The target is electron transport complex subunit RsxG from a Synergistales bacterium.

Target sequence: MGYNLTVTPKGYGGLIEMVVGIDDEGKLIDIKILSHTETPGLGAKAADPAFSDQFEKKNVDRIVITKSAPTEENEVQAISGATITSSAVADGVNTALEYWSKNLKGEGNK

Starting nanobody, numbered sequentially along the chain: QVQLVESGGGSVQAGGSLRLSCAASGQTFSVKQYGWFRQAPGKEREGVAALDVFYNVSYYADSVKGRFTVSLDNAKNTVYLQMNSLKPEDTALYYCAAALPTSGSPLSPSNYDYWGQGTQVTVSA

The predicted pose of the binder on its target:
């Protein structure tokens, strides 16, 4: 059980429309990119499993983008050459996590 | 005081699209969240889509996911519901609603403080 929250962070080419899945306990389940105008071969790879699967099943309050291989649960590796797009997707996830924490957590509990 | 006026309803064949508008006026600065609700004859009012104004986060009923999109034009104080791939079961009176700051489910009618009069959507097979 949980919530599929739609967010529209600003990417490099325009707004990125994406869904963030968060369960009843606040765990990040997954993301899905719905639409974008990011650069083919660069930011457009945000929709590829190699990038988007990194967001699955994370028990974190916040996602941080790294250029290196991730070493912590809250780290997601950027798309090579597309740090702006990668950061925008993480911003969307972090917005959804904060919204959940402030508005949905425990049916009114913190 | 917030006033809400819906428009854009009508008749369409299954598979078609409609865009509903909801013009908000009055103390719109106070609105935390806008919602779209619908009510078919003999049924209870149900939440369709909601949009949090501050976070720009939207949430949808399972029955409309991937087909409906809620959005807000802050400059016009107008909330939209883009309805694509319409089905006969989408036939209903559609209401726009506005909620002042509060916690709770975005699709619960009890969390909304101001309501429009509704606009009819009819989808024929």
């Amino acid at each position: 059980m949980g919530y599929n929250l739609t967010v529209t962070p600003k990417g490099y080419g325009g707004l990125i429309e994406m869904v963030v899945g968060i369960d009843d306990e606040g765990k990040l389940i997954d993301i899905k990119i719905l639409s974008h105008t990011e650069t083919p071969g660069l930011g457009a790879k945000a929709a590829d499993p190699a990038f988007s699967d990194q967001f699955e099943k994370k028990n974190v309050d916040r996602i941080v983008i790294t250029k290196s291989a991730p070493t912590e649960e809250n780290e997601v590796q950027a798309i090579s050459g597309a740090t702006i797009t990668s950061s925008a997707v993480a911003d969307g996830v972090n917005t959804a996590l904060e919204y959940w924490s402030k508005n949905l957590k425990g049916e009114g509990n913190k | 005081q917030v006033q809400l006026v819906e428009s854009g309803g009508g008749s369409v064949q299954a598979g078609g699209s409609l865009r509903l508008s909801c013009a908000a006026s009055g103390q719109t600065f106070s609105v935390k969240q806008y919602g779209w609700f619908r009510q078919a004859p003999g049924k209870e009012r149900e939440g369709v889509a909601a949009l949090d104004v501050f976070y720009n986060v939207s949430y949808y009923a399972d029955s409309v996911k991937g087909r409906f999109t809620v959005s807000l034009d802050n400059a016009k104080n107008t909330v939209y519901l883009q309805m694509n791939s319409l089905k006969p079961e989408d036939t209903a009176l559609y209401y726009c609603a506005a909620a002042l700051p509060t916690s709770g489910s975005p699709l619960s009618p009890s969390n909304y403080d101001y309501w429009g009069q509704g606009t009819q959507v009819t989808v024929s097979a």

All structures and effects here are computed predictions, with nothing measured by experiment.

Trial 1 is V57W in the binder's CDR2, where the valine rests against target L5, on a strand, and Y99, on a helix. The predicted effect on binding is detrimental, so the starting design remains the template, meaning the best design so far. The variant has no reliable pose. An indole is probably too large for the space between strand and helix.

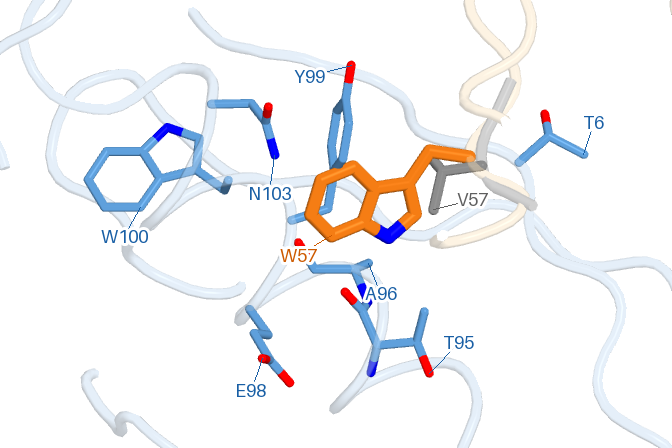
V57W overlaid on the template's pose near target T95 and Y99, with the old side chain gray, the new one orange and target residues blue. The close-ups each come from a single predicted structure, whose polar contacts are dashed; the text follows the consensus of the predictions, so the two can differ.

Trial 2 is G104V in CDR3, where the glycine only grazes target N103 and L104. Against the template, the computed outcome is negative for binding. Again the complex cannot be placed with confidence. Valine may crowd the end of the target helix, or deny the loop a backbone conformation that glycine adopts easily.

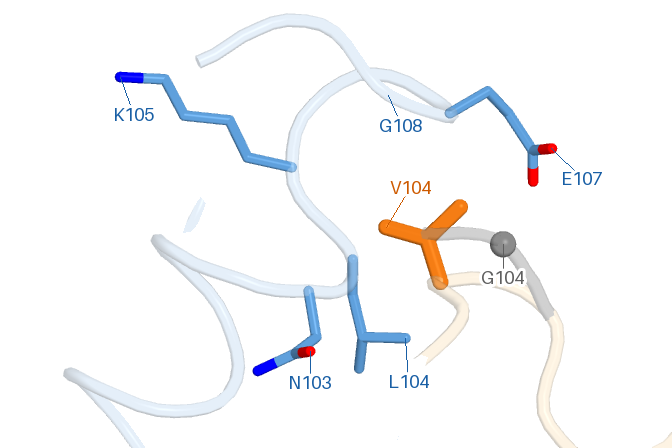
G104V overlaid on the template's pose, with target N103, L104 and E107.

Trial 3 is Y55W in CDR2. The tyrosine lies along the target helix, against T95, E98 and Y99. With this mutation, predicted binding drops. No dependable pose emerges, so there are no new contacts to read. Tryptophan keeps the aromatic character but is wider and lacks the hydroxyl, and either difference could spoil the fit.

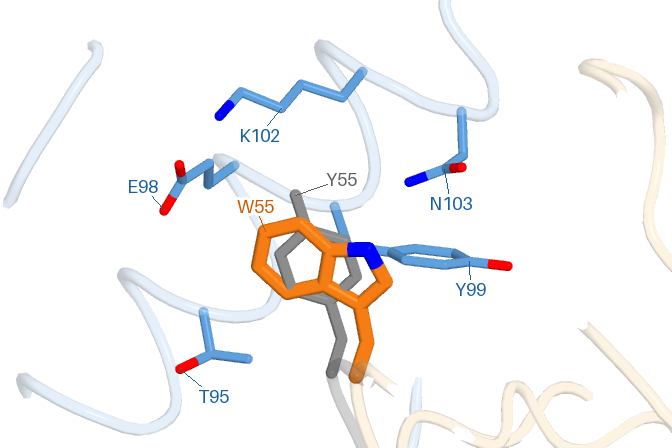
Y55W with target T95, E98 and Y99.

Trial 4 is N56G+S105Y. In CDR2, N56 hydrogen-bonds to target T8, while S105 in CDR3 has no lasting contact. The pair's predicted effect on binding is favorable, and this becomes the template. G56 lightly brushes target T6 and V7, Y105 brushes Y3 and E107, and binder S103 now leans on target N103. Glycine may relax the CDR2 turn and tyrosine may help position CDR3, but neither is tested alone, so the credit stays shared.

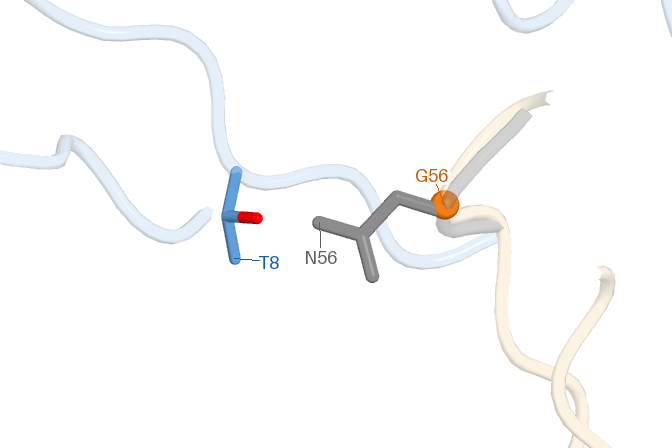
N56G with target T8.

Trial 5 is S103K in CDR3, replacing the serine that has just come to rest on target N103. Compared with the template, it computes as positive for binding and is carried forward. The lysine contacts the same asparagine, so a new partner does not explain the gain. Its longer chain may cover that residue better, and its positive charge could suit the nearby target E107.

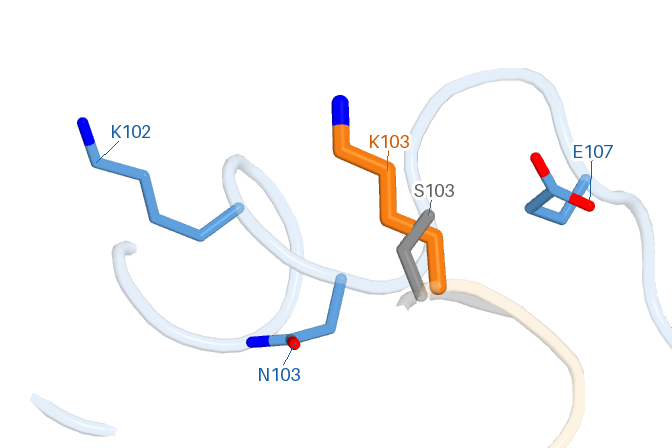
S103K with target K102, N103 and E107.

Trial 6 is V57I+K103L, changing both the valine against target L5 and Y99 and the lysine against target N103. Predicted binding falls sharply, and the template is kept. The model finds no convincing pose. An extra methylene could overfill the space at binder position 57, and leucine removes the charge at 103, but this trial cannot say which matters.

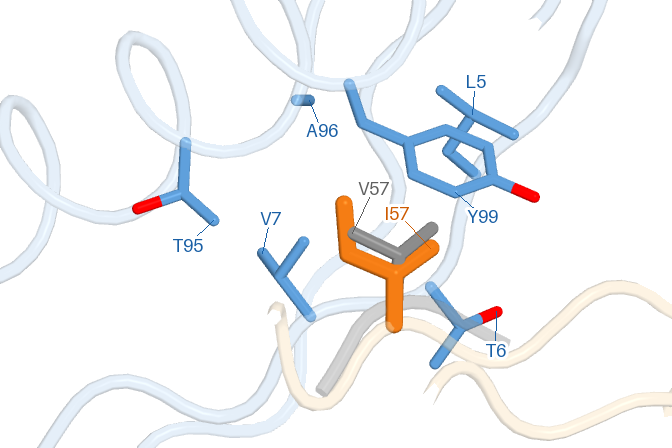
V57I with target L5, V7 and Y99.

Trial 7 is V53I in CDR2, at a valine with no persistent target contact. The computed effect on binding is neutral, and the mutation is not kept. Isoleucine also stays clear of the target. A small hydrophobic addition presumably has little to gain or disturb here.

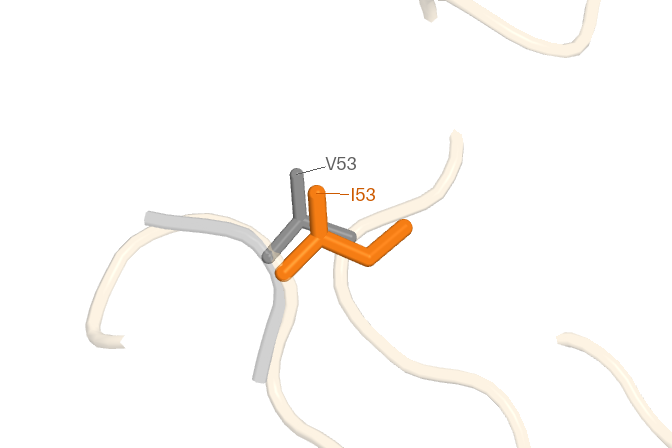
V53I, with no target residue close enough to be drawn.

Trial 8 is D52L in CDR2, where the aspartate sits against target Y99. Relative to the template, the computed outcome is strongly negative for binding. The pose becomes uncertain. Leucine might look like a natural partner for an aromatic ring, but it is bulkier than aspartate and its side chain cannot accept hydrogen bonds. The carboxylate may help hold CDR2 in shape, although the contacts do not establish that.

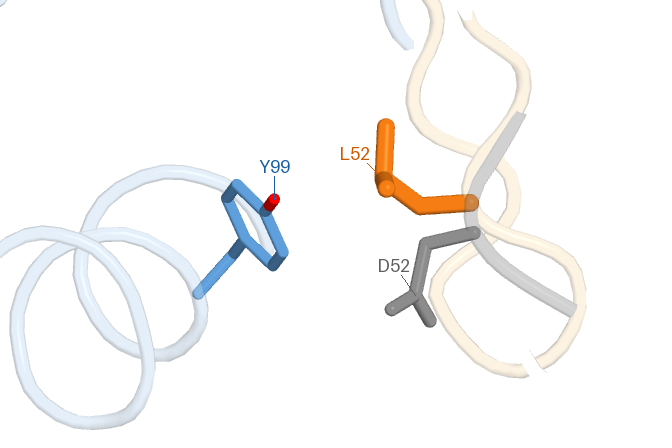
D52L with target Y99.

Trial 9 is V57Y, another replacement for the valine touching target L5 and Y99. Binding is predicted to drop steeply. As with tryptophan, no trustworthy pose results. Both aromatic substitutions lose ground, as does the pair containing isoleucine, which is consistent with a snug site that has little room beyond a valine.

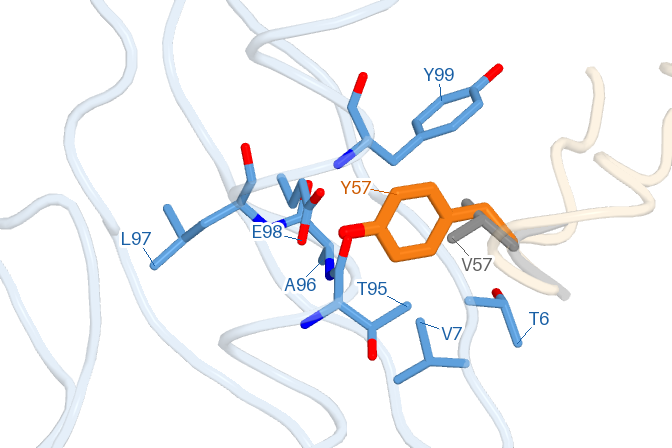
V57Y overlaid on the template's pose, with target V7, T95 and Y99.

Trial 10 is S58T in CDR2. The serine's backbone hydrogen-bonds to the backbone of target T6, on the strand. The predicted effect on binding is detrimental, so serine stays. Threonine keeps that hydrogen bond, and the contacts offer no explanation for the loss. Its added methyl may be awkward where the two backbones come so close.

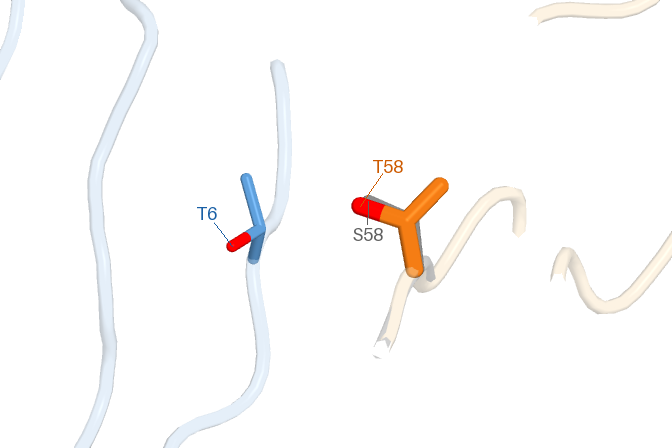
S58T with target T6.

Trial 11 is S108R in CDR3, at a serine that makes no regular contact with the target. Against the template, the computed result is positive for binding, and it becomes the new template. Arginine lies against target K110 and hydrogen-bonds to its backbone. Two basic residues can pair this way because the guanidinium donates to a backbone oxygen. The likely benefit is reach, with a long side chain engaging a target loop that serine misses.

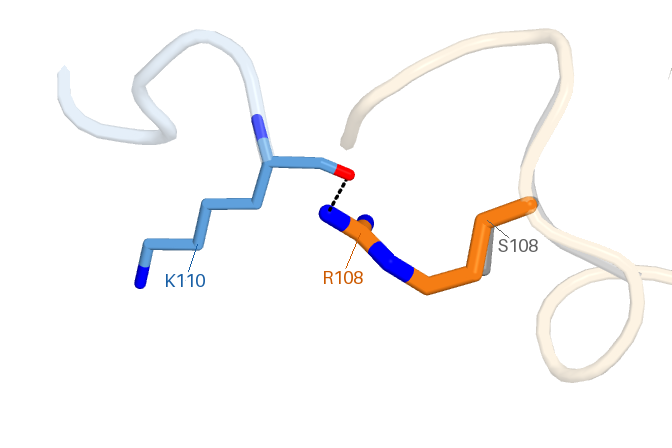
S108R with target K110.

Trial 12 is T102Q in CDR3, where the threonine just skims target N103. Predicted binding stays about level, and the template is unchanged. Glutamine makes the same glancing contact. Its extra length and amide apparently find no useful partner at this edge of the interface.

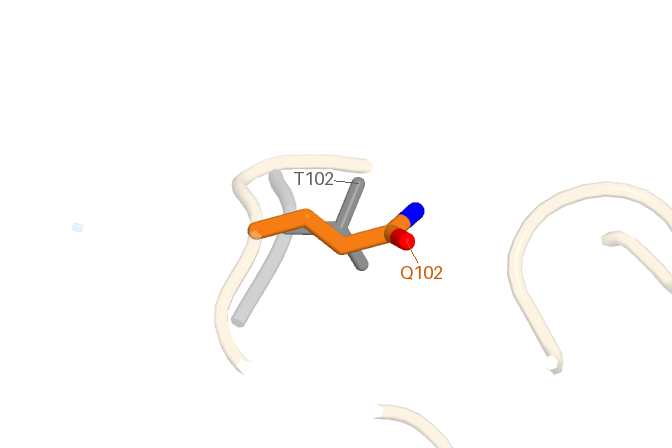
T102Q, with no target residue near enough to appear.

Trial 13 is F54K in CDR2, at a phenylalanine that does not consistently touch the target. The predicted effect on binding is neutral, so it is not adopted. Lysine finds no stable contact either. Tolerance of an aromatic-to-charged swap suggests that this side chain contributes little to the interface, even though it is next to binder Y55.

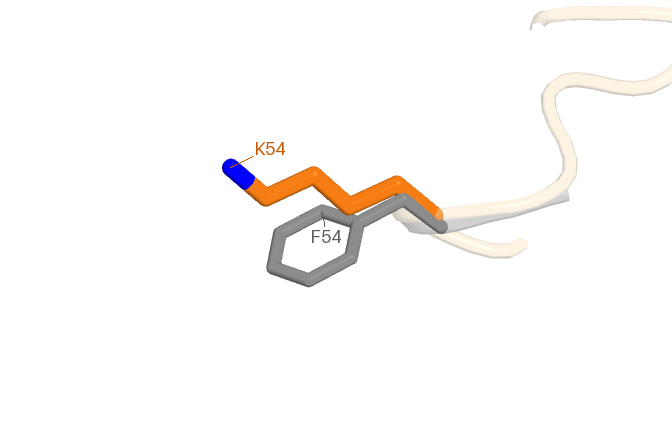
F54K, with no target residue within drawing range.

Trial 14 is Y105W in CDR3. In the current template, the tyrosine makes light contact with target Y3 and K110. The computed outcome is negative for binding, and tyrosine is retained. Tryptophan presses more fully against K110, but binder R108 loses its hydrogen bond to that residue's backbone. The larger ring seems to compete with the arginine, gaining surface contact at the cost of a more useful interaction.

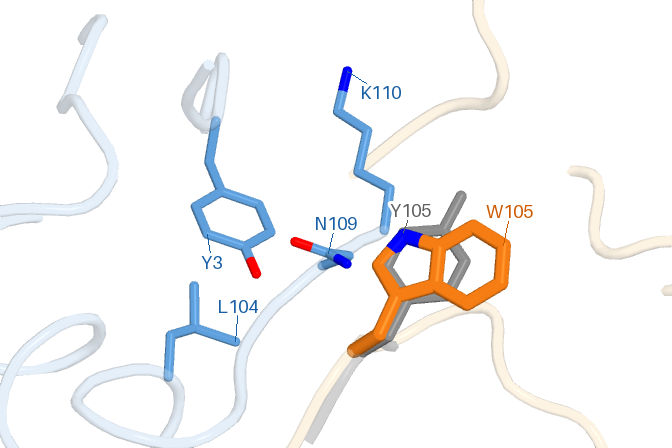
Y105W with target Y3, L104 and K110.

Trial 15 is K103S, restoring the original serine where the lysine now contacts both target N103 and E107. Predicted binding drops a long way, so lysine stays. Serine still touches N103 but no longer reaches E107. Binder R108 forms a salt bridge with E107, and Q33 in CDR1 hydrogen-bonds to target Y99, yet these do not compensate. Together with trial 5, this supports a real role in the model for lysine's length, its charge or both.

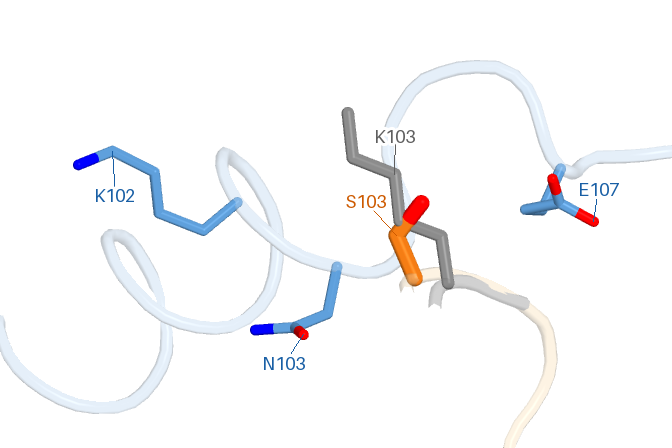
K103S with target K102, N103 and E107.

Trial 16 is R108P, replacing the arginine that rests on target K110 and hydrogen-bonds to its backbone. The predicted effect on binding is strongly detrimental. Proline has no sustained target contact, and although binder Y59 picks up target L5 and Y99, that does not make up the difference. Like the original serine, proline lacks the reach of arginine, and its ring may also constrain CDR3.

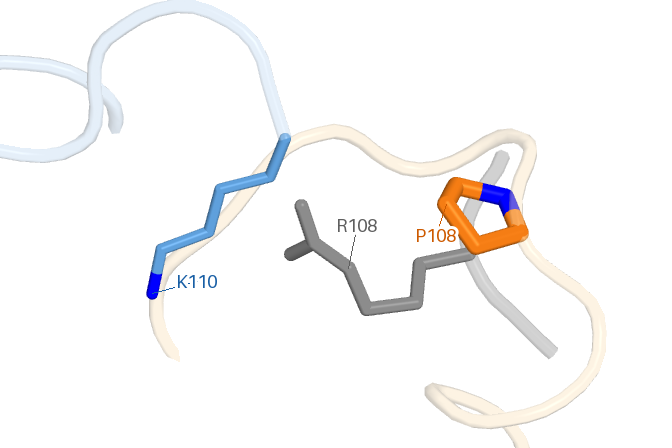
R108P with target K110.

The best design overall is the template from trial 11, carrying N56G+S103K+S105Y+S108R. It is predicted to bind far better than the starting nanobody, and its interface is modelled with confidence.

Final sequence: QVQLVESGGGSVQAGGSLRLSCAASGQTFSVKQYGWFRQAPGKEREGVAALDVFYGVSYYADSVKGRFTVSLDNAKNTVYLQMNSLKPEDTALYYCAAALPTKGYPLRPSNYDYWGQGTQVTVSA

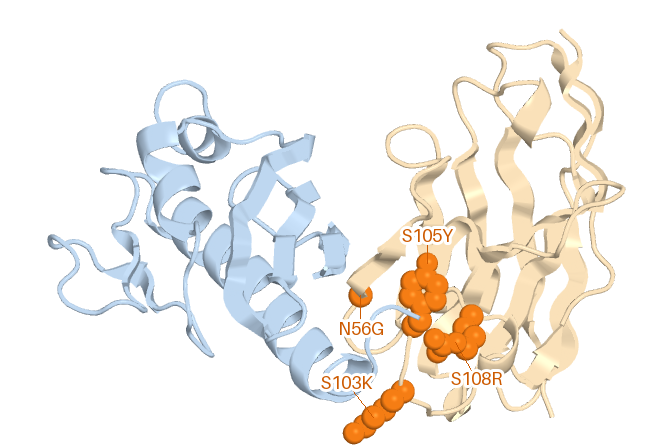
The final complex, with the target pale blue, the binder pale orange and side chains that differ from the start shown as orange spheres.

The predictions favor a binder that fits closely across the target's Y3 to V7 strand and the helix around Y99. CDR2 does this with D52 against target Y99, Y55 along T95, E98 and Y99, V57 between L5 and Y99, and Y59 on Y3, while S58 pairs its backbone with T6. The preferred side chains are a small acidic one at 52, tyrosine at 55, a compact hydrophobe at 57 and serine at 58. Glycine at 56 is favored in combination with tyrosine at 105, whereas the changes tried at 53, 54 and 102 make little difference.

Toward the end of the helix and the loop beyond it, the predictions favor long, basic side chains. Binder K32 in CDR1 hydrogen-bonds to target N103, binder K103 spans target N103 and E107, and R108 reaches the backbone of K110. Binder position 104 is best left as glycine, whose backbone hydrogen-bonds to that of target N103 in the final model.

The changes to avoid, on these predictions, are added bulk at binder positions 55, 57, 58 and 104, leucine at 52, tryptophan at 105, and shortening the basic side chains at 103 and 108.